Substitutions in a minibinder against Usherin

The target was a fibronectin type-III domain of Usherin.

Target sequence: GMLPPEVVIINSTAVRVIWTSPSNPNGVVTEYSIYVNNKLYKTGMNVPGSFILRDLSPFTIYDIQVEVCTIYACVKSNGTQITTVEDTPSD

Starting binder sequence: LLLLKRGTVRTKKGTYSYETYVEGNFLFARARLPRGTKIEEILKVKDLLKAEFKKMISPPQAARIRAGVEDDEDNTYVILRVPLSPPQQHQ

Folding the sequences together gives this model.
Amino acid sequence: GMLPPEVVIINSTAVRVIWTSPSNPNGVVTEYSIYVNNKLYKTGMNVPGSFILRDLSPFTIYDIQVEVCTIYACVKSNGTQITTVEDTPSD
Amino acid sequence: LLLLKRGTVRTKKGTYSYETYVEGNFLFARARLPRGTKIEEILKVKDLLKAEFKKMISPPQAARIRAGVEDDEDNTYVILRVPLSPPQQHQ
């Protein structure tokens, strides 16, 4: 299966999404895709790695999934739920 | 690059121009949003653009749509693409 991504908060509007290859792939991985709140956000990432997801709202819950595909099938991970930090005015 | 069509999509928050074009072996649709547009609006625009894009392609090709979000200094772009390769590729 596909493990949920690790999600690291960068600031109130951005997070880093980190994923690794599935432990038991059923063929050659052709792509990874990112879903945000059950909507496809980005496709076409060919290797495990990270992606910075920007333009998020402060203090907001997001559910982030990664989908891995081969020529045979796609598998979507369970979601990692995070809450972005509040936007703090510059002091 | 061969420009095919221009249009707009509309949400409650704004009206966004898009264009469709051929580049290499792909048909593209690209909408332009202001830099800093929040992800919720980006995803709404993506869904609306996808609906317009599906009018230009066959249902089997619609299953091959790939999505992306890219930024430059002034804009965020919602980009959809589909390969122009024949749909009868089966293995």
């Amino acid at each position: 299966g596909m493990l949920p991504p690790e999600v690291v908060i960068i600031n109130s509007t951005a997070v880093r999404v980190i994923w690794t290859s599935p432990s038991n792939p059923n063929g050659v991985v052709t792509e990874y895709s990112i879903y945000v709140n059950n909507k496809l956000y980005k496709t076409g990432m060919n290797v495990p790695g990270s992606f910075i997801l920007r333009d998020l709202s402060p203090f907001t819950i997001y559910d982030i999934q990664v989908e891995v595909c081969t020529i045979y099938a796609c598998v979507k991970s369970n979601g990692t739920q995070i809450t972005t930090v509040e936007d703090t005015p510059s002091d | 690059l061969l420009l095919l069509k221009r249009g707009t999509v509309r949400t409650k928050k704004g009206t966004y121009s898009y264009e469709t074009y051929v580049e290499g072996n792909f048909l593209f649709a690209r909408a332009r949003l202001p830099r800093g547009t929040k992800i919720e609006e980006i995803l709404k625009v993506k869904d609306l653009l996808k609906a317009e894009f599906k009018k230009m392609i066959s249902p089997p090709q619609a299953a091959r749509i790939r999505a992306g979000v890219e930024d430059d200094e002034d804009n965020t772009y919602v980009i959809l693409r589909v390969p122009l390769s024949p749909p009868q590729q089966h293995q």

All structures and outcomes here were computed rather than measured, with each effect judged by comparing predicted interfaces.

Trial 1 introduced L43M and R66P into the starting design, which served as the reference. The variant was predicted to bind more weakly. In the binder's first helix, L43 had rested against target V36, K39 and Y41, while R66, in its fourth strand, had formed a salt bridge with target E31. The variant could not be placed reliably on the target, so its contacts were unknown. Proline removes the charge and fits poorly in most strands, a plausible cause, though the methionine may also have contributed.

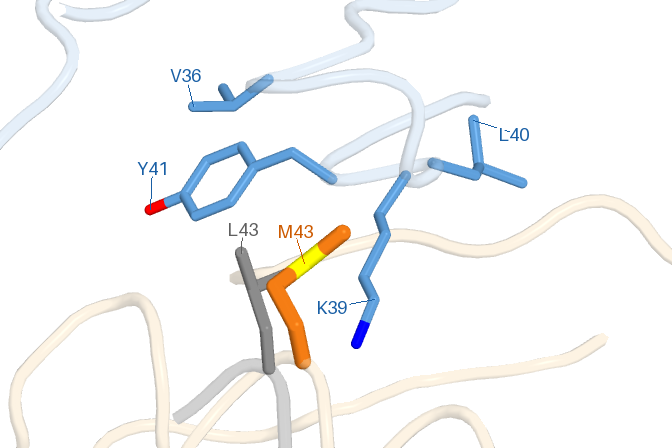
L43M beside target V36, K39, L40 and Y41, with the old side chain in gray, the new one in orange and target residues in blue. In every panel, a dashed line is a polar contact in that particular model; the text counts only contacts that most of the models share.

Trial 2, D47R, was computed to be strongly unfavorable. Binder D47, on the first helix, had made a salt bridge with target K39. No dependable complex emerged with arginine, but the charge reversal presumably turned an attraction to that lysine into a repulsion.

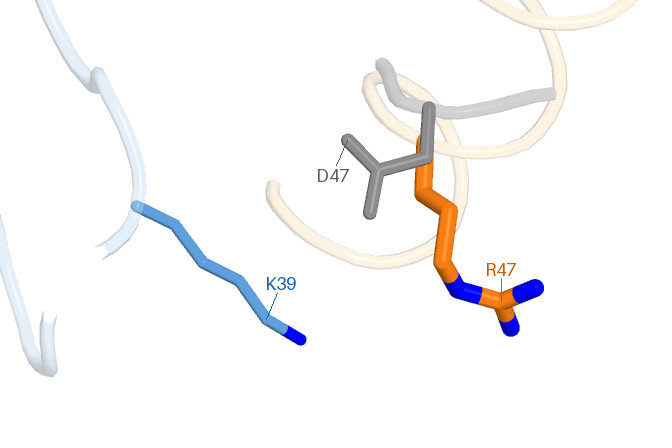
D47R shown with target K39.

In trial 3, E40Y was predicted to weaken binding greatly. From the first helix, binder E40 had hydrogen-bonded to target S57 and Y62 and lain against the latter. The variant's binding position was uncertain. A bulky, rigid tyrosine probably could not present a hydrogen-bonding group where the glutamate had placed its carboxylate.

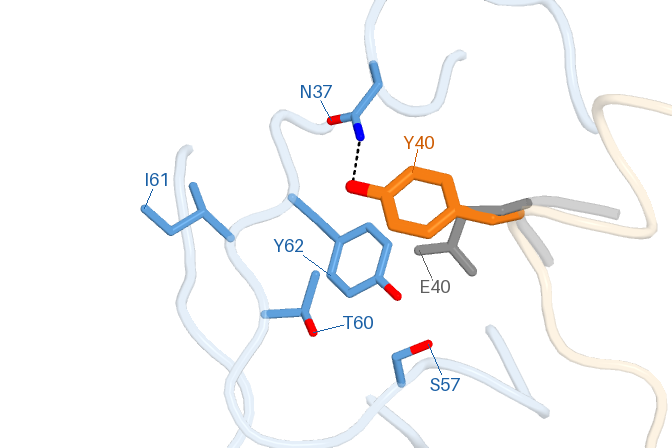
E40Y among target N37, S57, T60, I61 and Y62.

Trial 4 paired N25D with G68R and was predicted to be deleterious. Binder N25 lay in a loop without consistent target contact, and G68, in the fourth strand, only grazed target Y41. Arginine may have crowded the strand's approach to the target, but the variant had no trustworthy bound model, and neither substitution was tested alone.

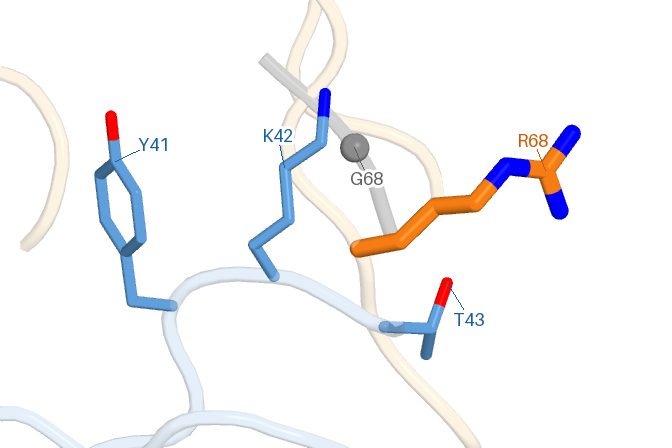
G68R near target Y41, K42 and T43.

Trial 5 combined I39N and K46M, both in the first helix, and the design was predicted to bind much more weakly. Binder I39 had nestled among target V36, Y41, L53, D55, L56 and Y62, its backbone hydrogen-bonded to that of D55. Binder K46 had leaned on target L40. The new contacts could not be established. Putting a polar asparagine into a largely hydrophobic patch seemed the likelier problem, although this trial did not separate the substitutions.

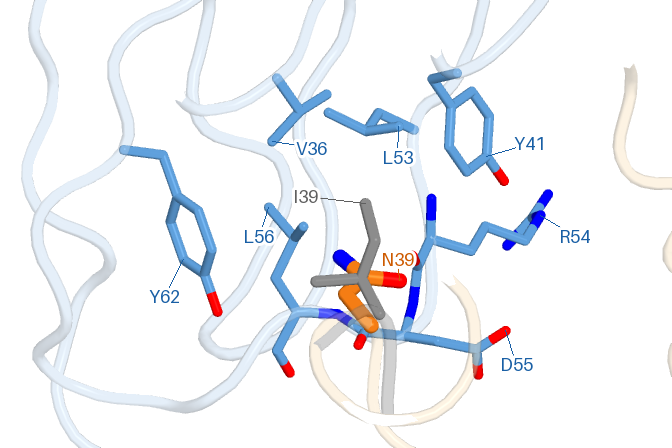
I39N, overlaid on the reference pose, with target V36, Y41, L53, D55, L56 and Y62.

For trial 6, R35N and I39Y were made together and computed to be highly unfavorable. Binder R35, in a loop, had been near the similarly charged target R54, so asparagine might have relieved some repulsion. Any such relief was outweighed, and no well-defined complex resulted. Tyrosine may have been too large for the space binder I39 filled, which, alongside trial 5, suggested that both shape and hydrophobicity mattered there.

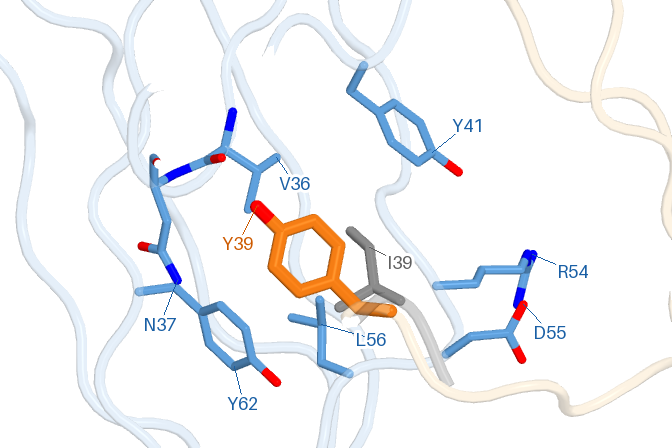
I39Y, overlaid on the reference pose, with target V36, Y41, D55, L56 and Y62.

Trial 7 tested L43S with R66P, a pair predicted to weaken binding severely. No reliable arrangement was found, but proline could not have kept the salt bridge to target E31, and serine offered little to cover target V36, K39 and Y41. This variant differed from that of trial 1 only at binder position 43. Its larger loss suggested that a small polar residue suited the site less than nonpolar methionine did.

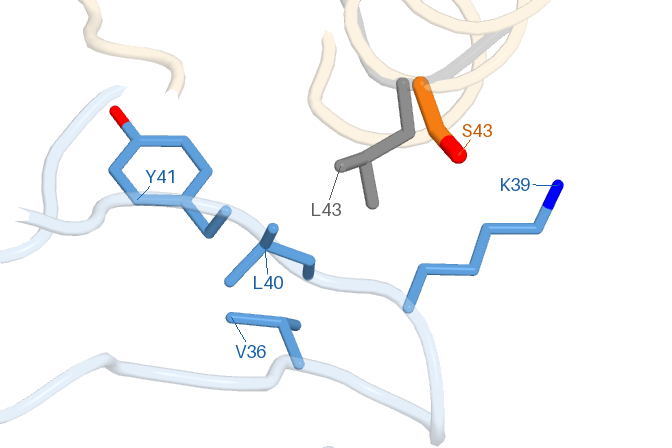
L43S, overlaid on the reference pose, with target V36, K39, L40 and Y41.

Trial 8, I57L, was predicted to be neutral. Neither isoleucine nor leucine at this binder loop position made lasting contact with the target, consistent with a conservative exchange outside the interface. The starting design remained the reference.

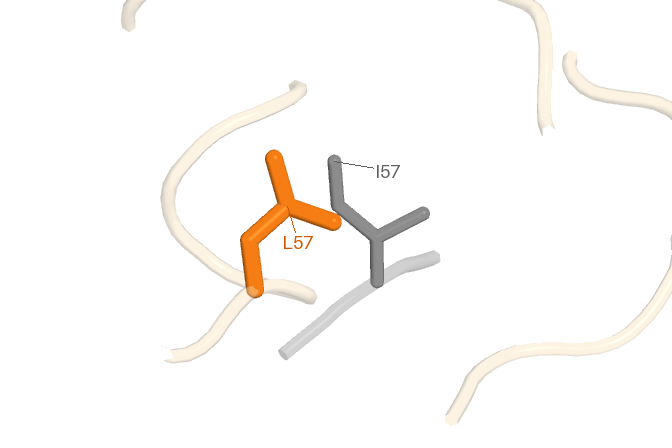
I57L, with no target residue near enough to be drawn.

With E40V and K46W, the design in trial 9 was predicted to bind far more weakly. Valine could not reproduce the side-chain hydrogen bonds from binder E40 to target S57 and Y62, and tryptophan put a large ring where flexible binder K46 had met target L40. Either could have been costly, and the modelled complex was too uncertain to distinguish them.

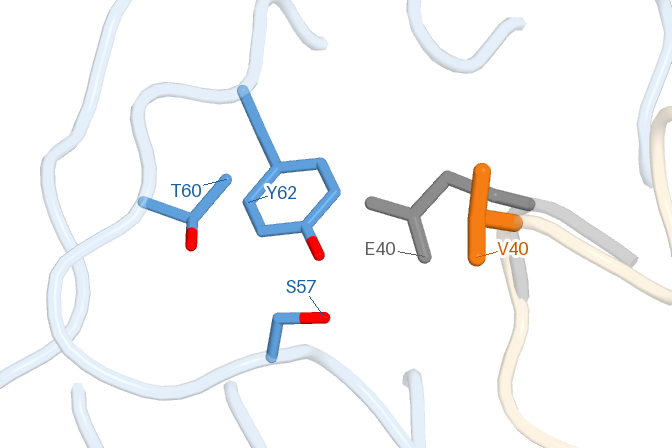
E40V facing target S57, T60 and Y62.

Trial 10 made the single substitution L43V, which was computed to be unfavorable. The variant's placement was unresolved. Valine is hydrophobic but shorter than leucine and less suited to a helix, so it may have failed to reach target V36, K39 and Y41. Nonpolar character alone did not appear sufficient at this position.

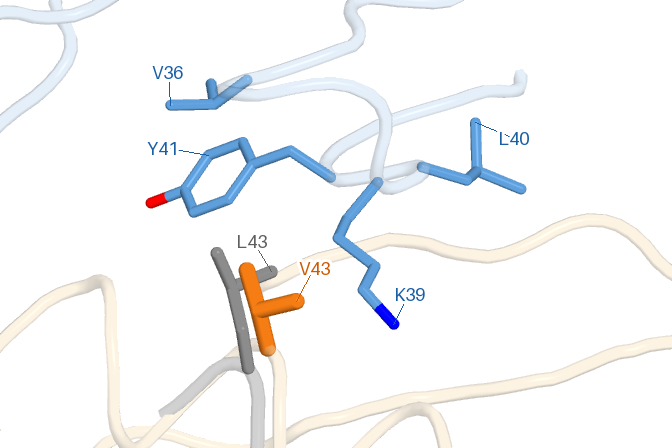
L43V next to target V36, K39, L40 and Y41.

In trial 11, A67V was predicted to strengthen binding greatly. Binder A67, in the fourth strand, had touched target L40 and hydrogen-bonded through its backbone to target T43, including a backbone-to-backbone link. Valine kept these contacts, and binder K46 gained a hydrogen bond to the backbone of target L40. The unchanged partners at position 67 did not explain so large an effect. Valine favors strand geometry and has more nonpolar surface, so it may have steadied the backbone pairing and fitted more snugly against target L40. This design became the reference.

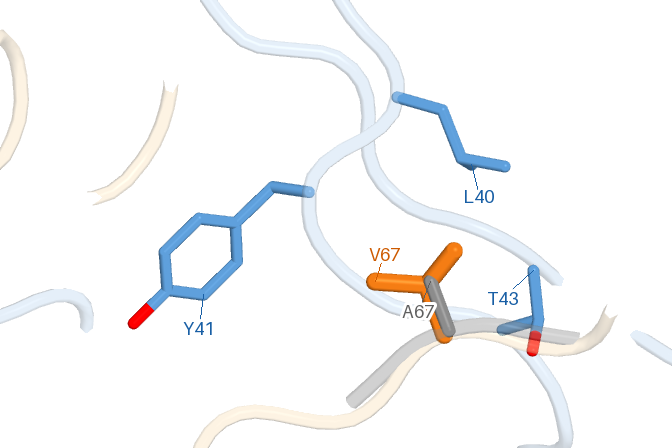
A67V alongside target L40, Y41 and T43.

Trial 12 added I42H and A51E in the first helix, and the variant was predicted to bind more tightly. Binder I42 had only brushed target Y41 and D55, whereas histidine packed against both and hydrogen-bonded to Y41. Binder position 51 had no persistent target contact before or after, and binder I39 lost its contact with target L53. The histidine ring, which can both pack and hydrogen-bond, offered a possible explanation, but its effect was not isolated from that of A51E. Both substitutions were carried into the reference.

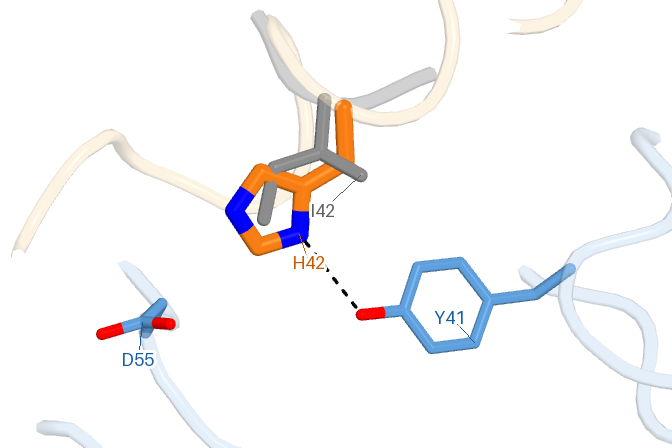
I42H with target Y41 and D55.

Trial 13, V67K, was predicted to be strongly deleterious. In the current reference, binder V67 lay against target Y41 as well as L40. Lysine retained the L40 contact and the backbone hydrogen bonds to target T43 but no longer met Y41. Since the backbone pairing survived, the loss pointed to the side chain: a long, charged residue apparently served this hydrophobic surface much less well than compact valine.

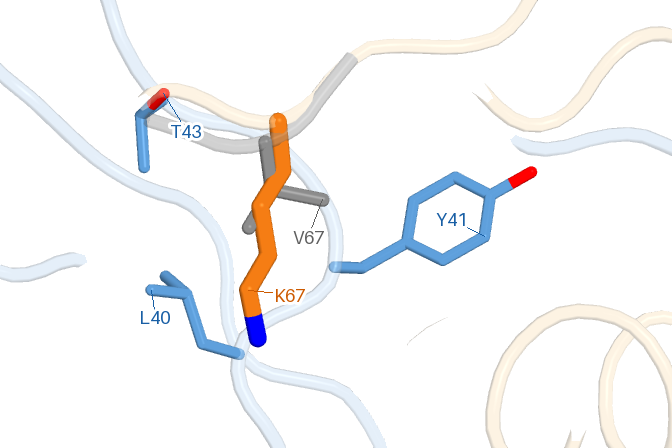
V67K near target L40, Y41 and T43.

Trial 14 brought together E40K and D47N and was computed to be very unfavorable. Binder E40 had packed against and hydrogen-bonded to target Y62, and binder D47 had paired with target K39. The variant gave no credible bound structure. Lysine cannot accept a hydrogen bond as glutamate does, and neutral asparagine cannot form a salt bridge. The result agreed with trials 2 and 3, without showing which loss mattered more.

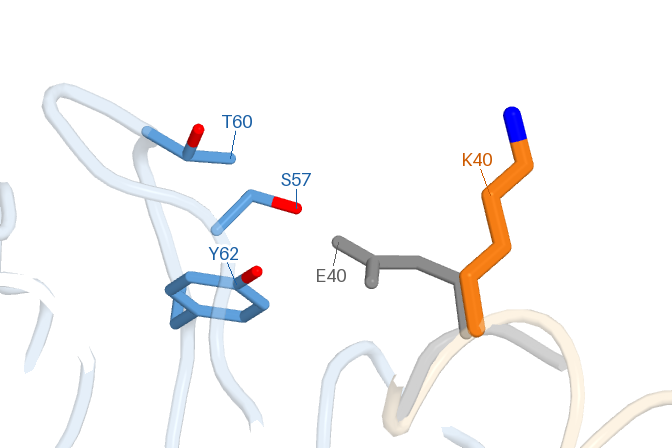
E40K beside target S57, T60 and Y62.

In trial 15, H42Y and T76K were predicted to leave binding essentially unchanged. Binder Y42 still packed against target Y41, now hydrogen-bonding to its backbone, but lacked the histidine's contact with target D55. In the fifth strand, binder T76 had scarcely reached D55, whereas lysine lay against it and formed a salt bridge. Elsewhere, binder V67 exchanged target Y41 for target K42, binder I39 stopped packing against target D55, and binder L43 lost target V36. Gains and losses may have cancelled, and neither substitution was kept.

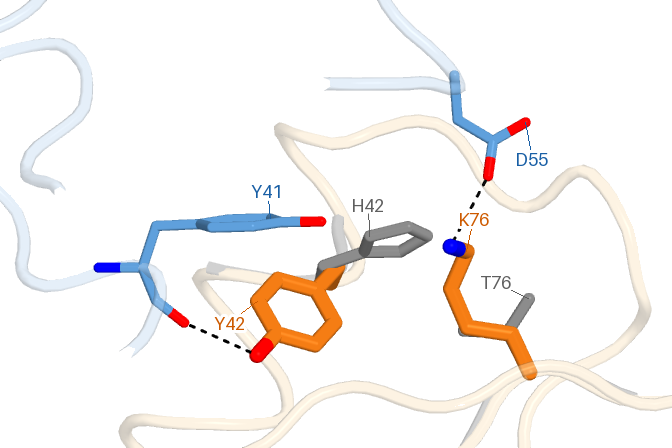
H42Y and T76K with target Y41 and D55.

Trial 16 combined T20I and K46M, which together were predicted to be beneficial. Binder position 20, in the second strand, had no regular target contact with either residue. At binder position 46, methionine gave up the lysine's hydrogen bond to the backbone of target L40 and settled against target Y41, while binder V67 gained contact with target K42. A flexible nonpolar side chain plausibly suited the tyrosine ring, though I20 might have helped through the binder's own fold. K46M had also appeared in trial 5, making I39N the more probable cause of that loss, albeit in a different background. Both T20I and K46M were retained.

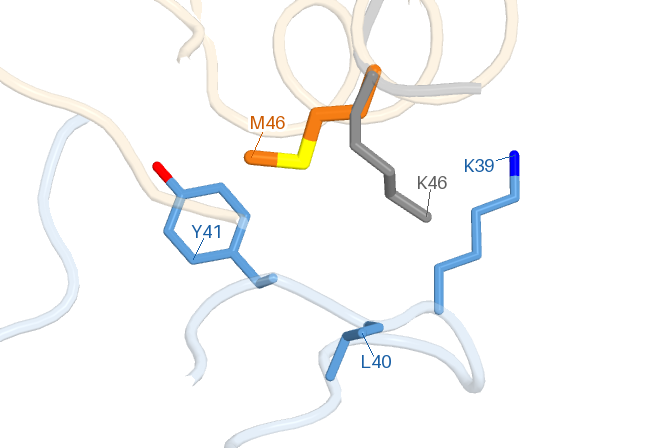
K46M beside target K39, L40 and Y41.

The design from trial 16 was the best overall. It carried T20I, I42H, K46M, A51E and A67V, had a confidently modelled interface, and was predicted to bind much more tightly than the starting design.

Final binder sequence: LLLLKRGTVRTKKGTYSYEIYVEGNFLFARARLPRGTKIEEHLKVMDLLKEEFKKMISPPQAARIRVGVEDDEDNTYVILRVPLSPPQQHQ

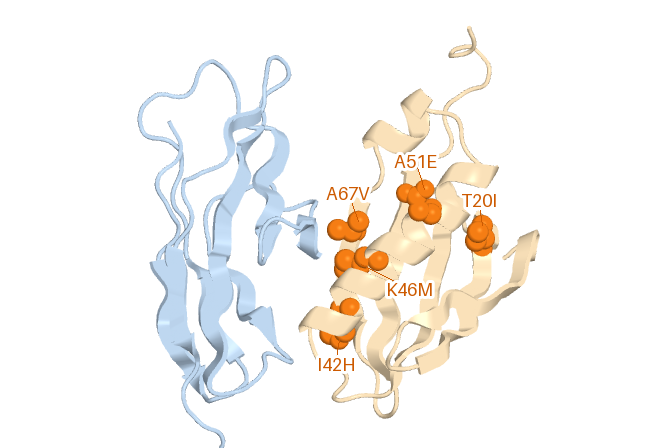
The whole final complex, with the target in pale blue, the binder in pale orange and side chains that differ from the start as orange spheres.

Overall, the predictions favored a binder that used its first helix and fourth strand to cover the nonpolar surface around target V36, L40 and Y41. Isoleucine at binder position 39 and leucine at 43 fared best among the residues tried. Valine at 67 gave the only gain traced to a single substitution, combining hydrophobic packing with backbone pairing to target T43. Target Y41 was central, contacted in the final model by binder I39, H42, L43, M46, V67 and V69. A hydrogen-bonding ring at binder position 42 and methionine at 46 belonged to favored designs, although each arrived with a second substitution.

Around that core, the predictions favored keeping acidic residues at binder positions 40 and 47, facing target Y62 and K39, and probably arginine at 66, facing target E31. They argued against replacing those acids, shortening binder L43 or placing lysine at 67. On the less certain evidence of paired substitutions, they also disfavored a polar or bulky aromatic residue at binder position 39, proline at 66 and arginine at 68.